# Tuning a minibinder against the Stonin-1 SHD domain

The target was the SHD domain of mouse Stonin-1. Its binding site combined residues on strands with neighbouring loops, presenting a mix of nonpolar, polar and charged side chains. The binder, a 70-residue miniprotein, met this surface with two helices.

Target sequence: GWSFMLRIPEKKNMMSSRQWGPIFLKVLPGGILQMYYEKGLEKPFKEFQLDPHCRLSEPKLENFSMAGKIHTVKVEHVSYSEKRKYHAKTEVVHEPEVEQMLKLGSTEHRDFLEFLTTVEEELIKLPATAKPKN

Starting binder: PSPGEKEEAERERRKAIIELIINISITIPELIGYIYRYYVLGDPEAEEGVLRDRAWLKWLIKFLAKLLAQ

Predicted complex (target, then binder):
Amino acid sequence: GWSFMLRIPEKKNMMSSRQWGPIFLKVLPGGILQMYYEKGLEKPFKEFQLDPHCRLSEPKLENFSMAGKIHTVKVEHVSYSEKRKYHAKTEVVHEPEVEQMLKLGSTEHRDFLEFLTTVEEELIKLPATAKPKN
Amino acid sequence: PSPGEKEEAERERRKAIIELIINISITIPELIGYIYRYYVLGDPEAEEGVLRDRAWLKWLIKFLAKLLAQ
Repeated sequence: GWSFMLRIPEKKNMMSSRQWGPIFLKVLPGGILQMYYEKGLEKPFKEFQLDPHCRLSEPKLENFSMAGKIHTVKVEHVSYSEKRKYHAKTEVVHEPEVEQMLKLGSTEHRDFLEFLTTVEEELIKLPATAKPKN
Repeated sequence: PSPGEKEEAERERRKAIIELIINISITIPELIGYIYRYYVLGDPEAEEGVLRDRAWLKWLIKFLAKLLAQ
């Protein structure tokens, strides 16, 4: 597990200023991401199951006022919806829908790279026939 | 670094320090409220707020101390 940061979705009101929340992050066999408020707790506050349609975005190094420089990456889910498009006499077009499921970061480059490697290894191990959970 | 770059970096540091102090000031009352709900009133739903805000406050103080030491 690693000390990481979880991106908190921006709120419309001015009362919430938390943009990143410190977490303890674990990646379990089977592609399960567990997020704890601190190391040593028995229960995660958030859990995310990777499936074969999940991917990691291109990593970035971003600067934040209350966190400094953070190596960031998104866990994305790509899904295809069966939507018919009219007005073209061509066949139905299946466009991918990319959804950001999590945005994670670390101030420690070494930990960040270990996380990326671990997630990619788990993604390869997932059953290729698994159906998307949408 | 150029003198202009050094001045800009120092300005950004001061802005970050102010922002951290503001967020600490907001987080402390919120945390106290969750602590009261959880430990005094026995509200189990408040536990997550205690854990979350305690971790956030620890981070804010750590990062503020880092900036002040520069």

At the start, the binder's first helix lay against the target's Ser17, Ser65 and Met66. Its second helix ran from the target's Tyr37 and Glu38, past Arg18 and the strand residues Met5 and Pro22, to the Met66 loop.

A script chose the mutations, making each variant from the best design so far. All structures and binding effects here were computed, and only experiments could confirm them.

## 1. Ala16Leu

With Ala16Leu, the binder was predicted to bind more loosely. Its Ala16, on the first helix, had only grazed the target's Ser65, and the leucine version could not be placed reliably. The larger side chain may have lacked room beside that loop. The starting design was kept.

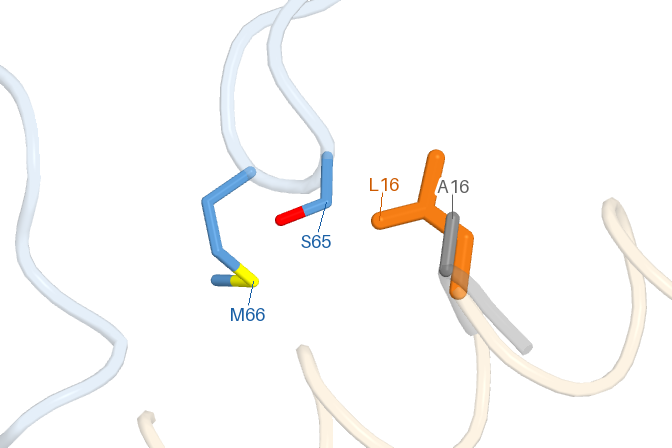
Ala16Leu near the target's Ser65 and Met66, with the old side chain in gray, the new one in orange and target residues in blue. The close-ups each come from a single predicted structure, whose polar contacts are dashed; the text follows the consensus of the predictions, so the two can differ.

## 2. Ala16Leu, Glu30Tyr, Glu48Ser and Phe63Ser

These mutations left the modelled hold far looser, with no dependable pose, and were discarded. The binder's Glu48 had hydrogen-bonded to the target's Tyr37, its Phe63 had covered target residues Met66 to Gly68, and its Glu30 had brushed Arg18. Ala16Leu had already been unfavorable alone, and the share of the others could not be separated.

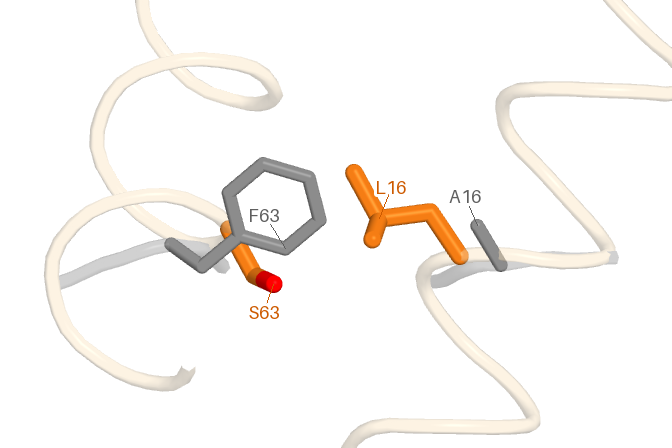
Phe63Ser and Ala16Leu, with the old binder laid onto the new pose and no target residue close enough to draw.

## 3. Glu19Phe, Glu30Asp and Trp59Leu

In this variant, predicted binding was far weaker, and the starting design stayed. No clear binding arrangement emerged. The binder's Trp59 had rested on the target's Met5, Pro22 and Ala67 and hydrogen-bonded to the Met66 backbone. Leucine lacks that broad ring and its hydrogen-bond donor, a plausible cost, although Glu19Phe also removed the binder's partner for the target's Ser65.

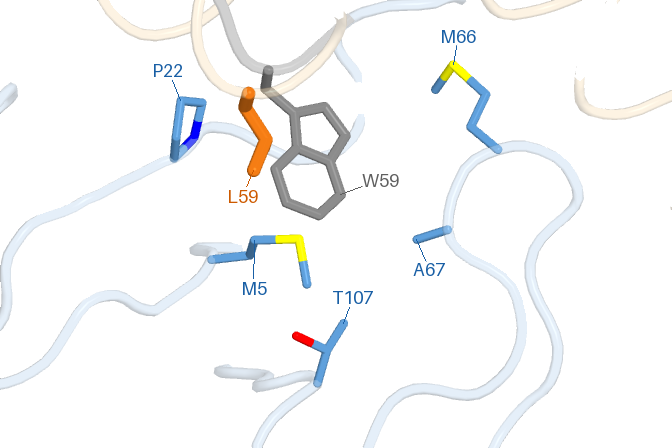
Trp59Leu with the target's Met5, Pro22, Met66, Ala67 and Thr107.

## 4. Leu51Asn

Carrying Leu51Asn, the binder was expected to bind more loosely, so the mutation was dropped. Both side chains lay against the target's Tyr37 from the second helix, but a small polar amide probably suited the aromatic ring less well than leucine. Gains elsewhere, including a salt bridge from the binder's Lys58 to the target's Glu38, did not compensate.

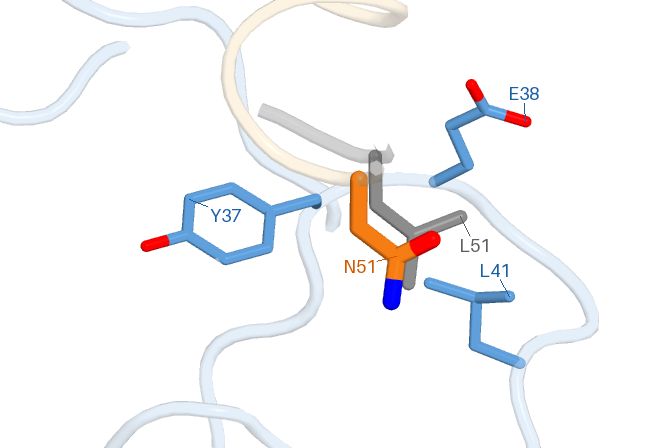
Leu51Asn beside the target's Tyr37, Glu38 and Leu41.

## 5. Glu19Asp, Ile26Met and Glu30Gln

These first-helix mutations left the computed hold about as it was, and were not adopted. The binder's shorter Asp19 still touched the target's Met66 but lost the hydrogen bond to Ser65. Its Met26 found no lasting partner, while its Gln30 settled against the target's Met14. Gains and losses may have cancelled.

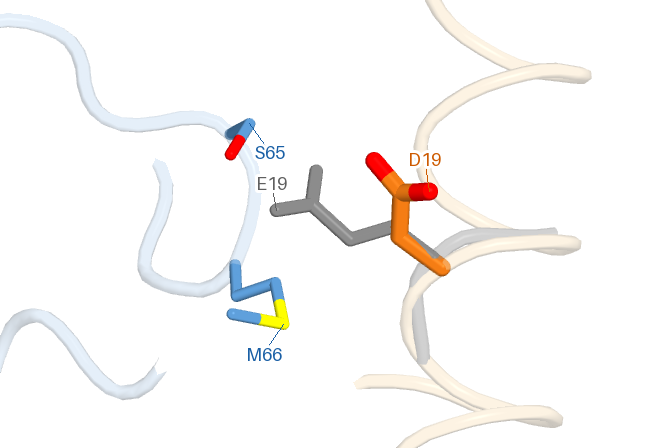
Glu19Asp beside the target's Ser65 and Met66.

## 6. Glu19Arg

In the Glu19Arg variant, modelled binding was weaker than in the starting design, which remained the best so far. Arginine preserved the hydrogen bond to the target's Ser65 and the contact with Met66. However, the binder's Leu20 came away from Met66, and its Trp59 lost the hydrogen bond to that residue's backbone. A longer, positive side chain may have disturbed the fit around this loop.

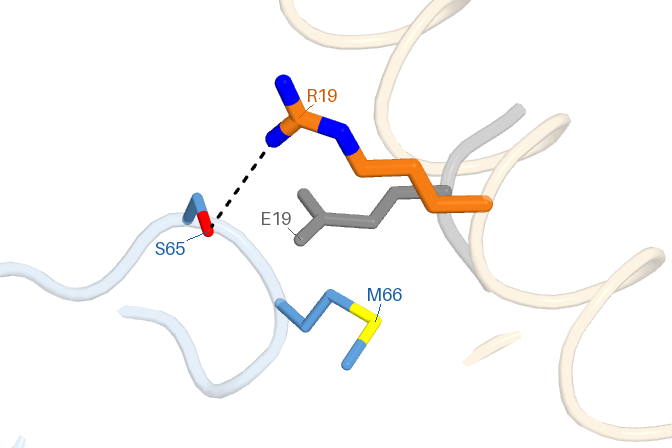
Glu19Arg beside the target's Ser65 and Met66.

## 7. Leu20Val, Leu51His and Arg54His

With these mutations, the binder was predicted to bind more tightly, and it became the best design so far. Where its Leu51 had met only the target's Tyr37, His51 also reached Leu41 and Glu38, hydrogen-bonding to the latter. The binder's His54 replaced a salt bridge to Glu38 with a hydrogen bond and close packing, and its Val20 stayed on the target's Met66.

Histidine offers both a flat ring and polar nitrogens, which plausibly suited this mixed patch, though no mutation could be credited alone.

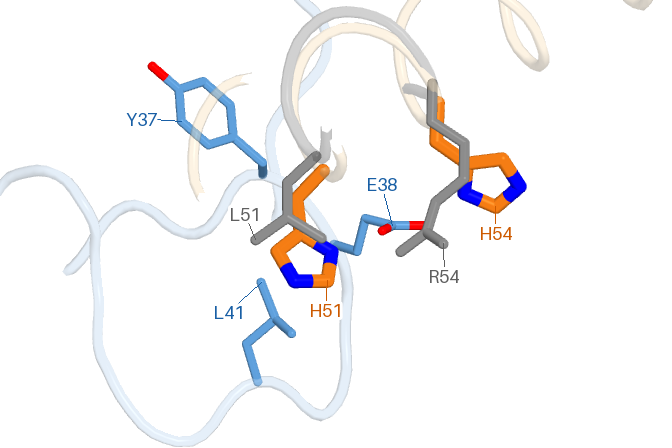
Leu51His and Arg54His with the target's Tyr37, Glu38 and Leu41.

## 8. Phe63Asn

Phe63Asn left the predicted hold slightly tighter and was carried forward. Late in the binder's second helix, phenylalanine had leaned on the target's Met66 and Ala67, whereas asparagine hydrogen-bonded to the Met66 backbone. Loops often leave backbone groups available, and the small gain suggested that such a bond could stand in for the ring.

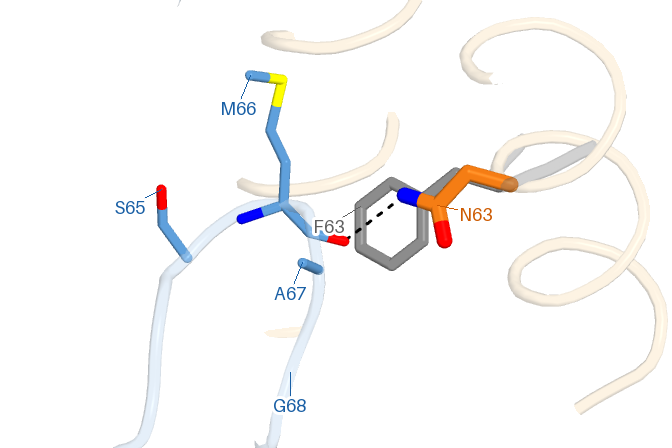
Phe63Asn beside the target's Ser65, Met66, Ala67 and Gly68.

## 9. Tyr39Val, Glu48Asn, Trp56Phe and Asn63Leu

In this variant, computed binding was stronger, and all four mutations were kept. The binder's Phe56 stayed against the target's Arg18 but gave up tryptophan's contacts with Pro22 and Met66. Its Leu63 traded the backbone hydrogen bond for nonpolar contact with Met66, joined by its Leu60.

The binder's Asn48 touched the target's Tyr37 without the former hydrogen bond, its Val39 remained off the interface, and its Glu30 gained a salt bridge to Arg18. The smaller ring may have let neighbours settle closer, but its effect was not isolated.

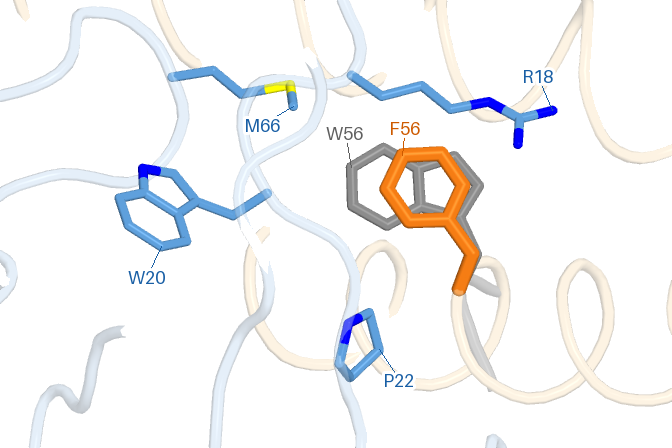
Trp56Phe with the target's Arg18, Trp20, Pro22 and Met66.

## 10. Asn23Leu, His51Asp, His54Lys and Leu63Pro

With this set, the binder was expected to bind far more loosely, and variant 9 stayed. The pose was too uncertain to interpret, but chemistry offered suspects. In the binder, Leu23 could not reproduce asparagine's hydrogen bonds to the target's Ser16 and Ser17, Asp51 risked repelling the target's Glu38, and Pro63 could have distorted the helix.

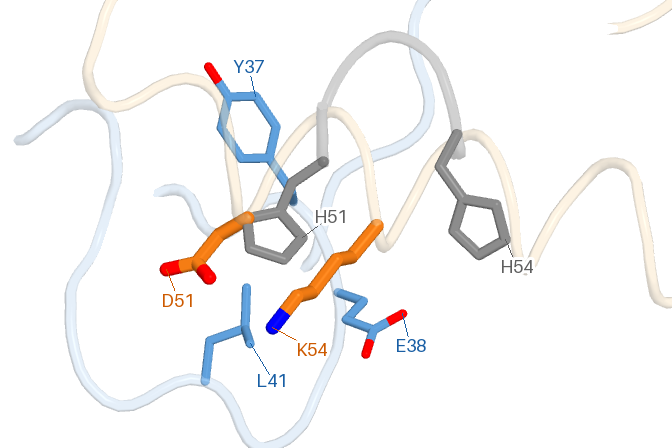
His51Asp and His54Lys with the target's Tyr37, Glu38 and Leu41.

## 11. Val20Ile, His51Asn, His54Tyr and Leu63Gln

These mutations left the modelled hold looser and were set aside. The binder's Asn51 retained only the target's Tyr37, and its Tyr54 hardly reached Glu38, so the histidines' hydrogen bonds were gone. Its Ile20 still met the target's Met66, and its Gln63 bonded to that residue's backbone, making the Glu38 patch the likelier source of the loss.

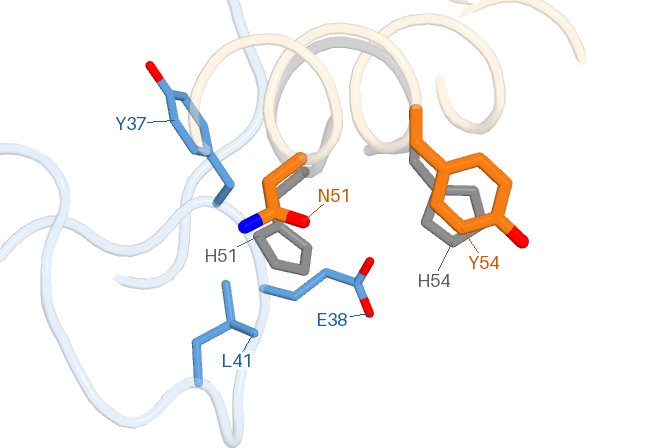
His51Asn and His54Tyr with the target's Tyr37, Glu38 and Leu41.

## 12. Val20Leu, His51Leu, Phe56Trp and Leu63Asn

In this variant, predicted binding was far weaker than in variant 9, which was retained. Every mutation restored a residue from an earlier best design, and the binder's Trp56 even regained the target's Pro22 and Met66.

However, neither Leu51 nor His54 of the binder hydrogen-bonded to the target's Glu38, its Glu30 lost the salt bridge to Arg18, and its Asn63 now only skimmed Met66. Asparagine's earlier benefit apparently depended on its surroundings.

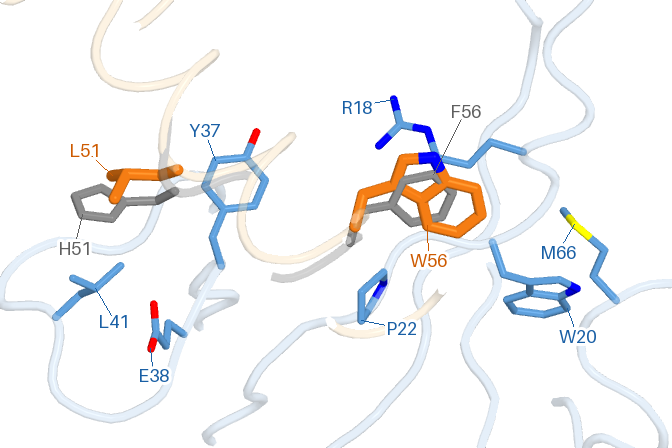
Phe56Trp and His51Leu with target residues including Arg18, Pro22, Tyr37, Glu38 and Met66.

## 13. Glu19Gly, Val20Ile, Ala55Gln and Phe56Leu

With these changes, the binder was computed to bind far more loosely, without a trustworthy pose, and none was kept. Glycine removed the binder side chain that had engaged the target's Ser65 and Met66, and it also tends to destabilize helices. Glutamine may have crowded the target's Glu38, while leucine offered Arg18 no aromatic face.

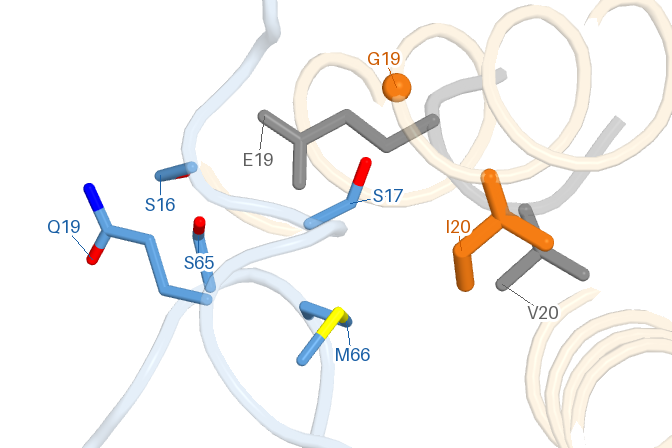
Glu19Gly and Val20Ile with the target's Ser16, Ser17, Gln19, Ser65 and Met66.

## 14. Ile22Thr, Ala55Tyr, Phe56Glu and Leu60Ile

This combination left the predicted hold far looser and was rejected. Without a reliable pose, only the old contacts gave clues. The binder's Ala55 had sat against the target's Glu38, perhaps leaving no room for tyrosine, and Phe56Glu removed the ring beside the target's Arg18. Its Ile22 had been at the edge of the target's Ser16 and its Leu60 against Met66, so those changes could also have contributed.

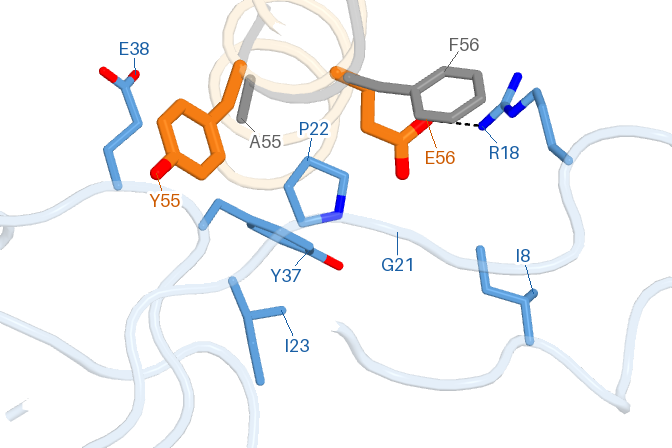
Ala55Tyr and Phe56Glu with target residues including Arg18, Pro22, Tyr37 and Glu38.

## 15. Trp59Phe

In the Trp59Phe variant, modelled binding was weaker, so tryptophan stayed. Phenylalanine still covered the target's Met5 and Pro22 but no longer reached Met66 or Ala67, and the binder's Asn23 also slipped off Met66. The larger ring system seemed necessary to span both strands and loop.

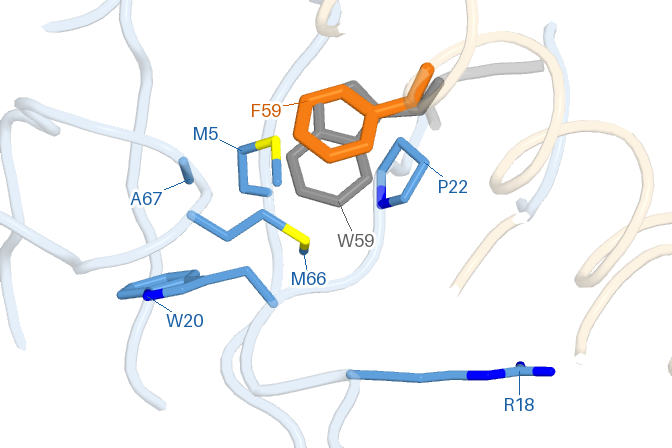
Trp59Phe with target residues including Met5, Pro22, Met66 and Ala67.

## The final design

Variant 9 was the best overall, with a confidently modelled interface and far stronger predicted binding than the start. It carried Leu20Val, Tyr39Val, Glu48Asn, Leu51His, Arg54His, Trp56Phe and Phe63Leu.

Final binder: PSPGEKEEAERERRKAIIEVIINISITIPELIGYIYRYVVLGDPEAENGVHRDHAFLKWLIKLLAKLLAQ

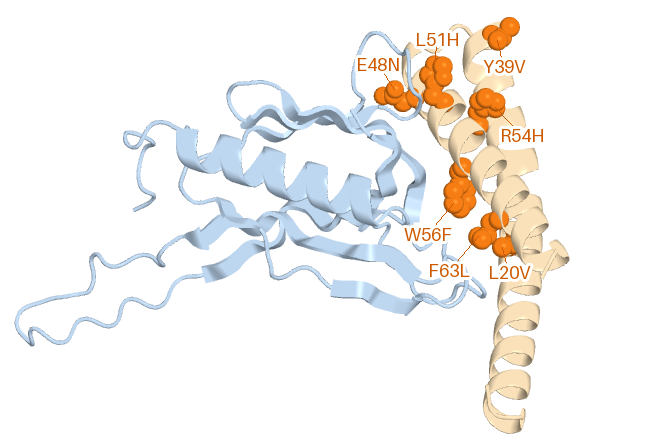
The final complex, with the target in pale blue, the binder in pale orange and side chains that differ from the start as orange spheres.

## What this target wants from a binder

Around the target's Met66, the predictions favored tryptophan at binder position 59, bridging to Met5 and Pro22, with aliphatic side chains at 20, 60 and 63. Position 63 did not need a ring, and accepted asparagine in one setting. The binder's Glu19 and Asn23 added hydrogen bonds to the target's loops.

At the target's Tyr37, Glu38 and Leu41, the favored binder combined packing with hydrogen bonding through histidines at 51 and 54, supported by a small Ala55 and a positive Lys58. At the target's Arg18, it offered an aromatic Phe56 and acidic Glu30 and Asp53. These preferences were less certain, resting on grouped mutations or on contacts alone.

Single mutations argued against leucine at binder position 16, arginine at 19, asparagine at 51 and phenylalanine at 59. More tentatively, the predictions disfavored bulk at 55, a nonaromatic residue at 56, glycine or proline within the helices, and losing the hydrogen bonds to the target's Glu38.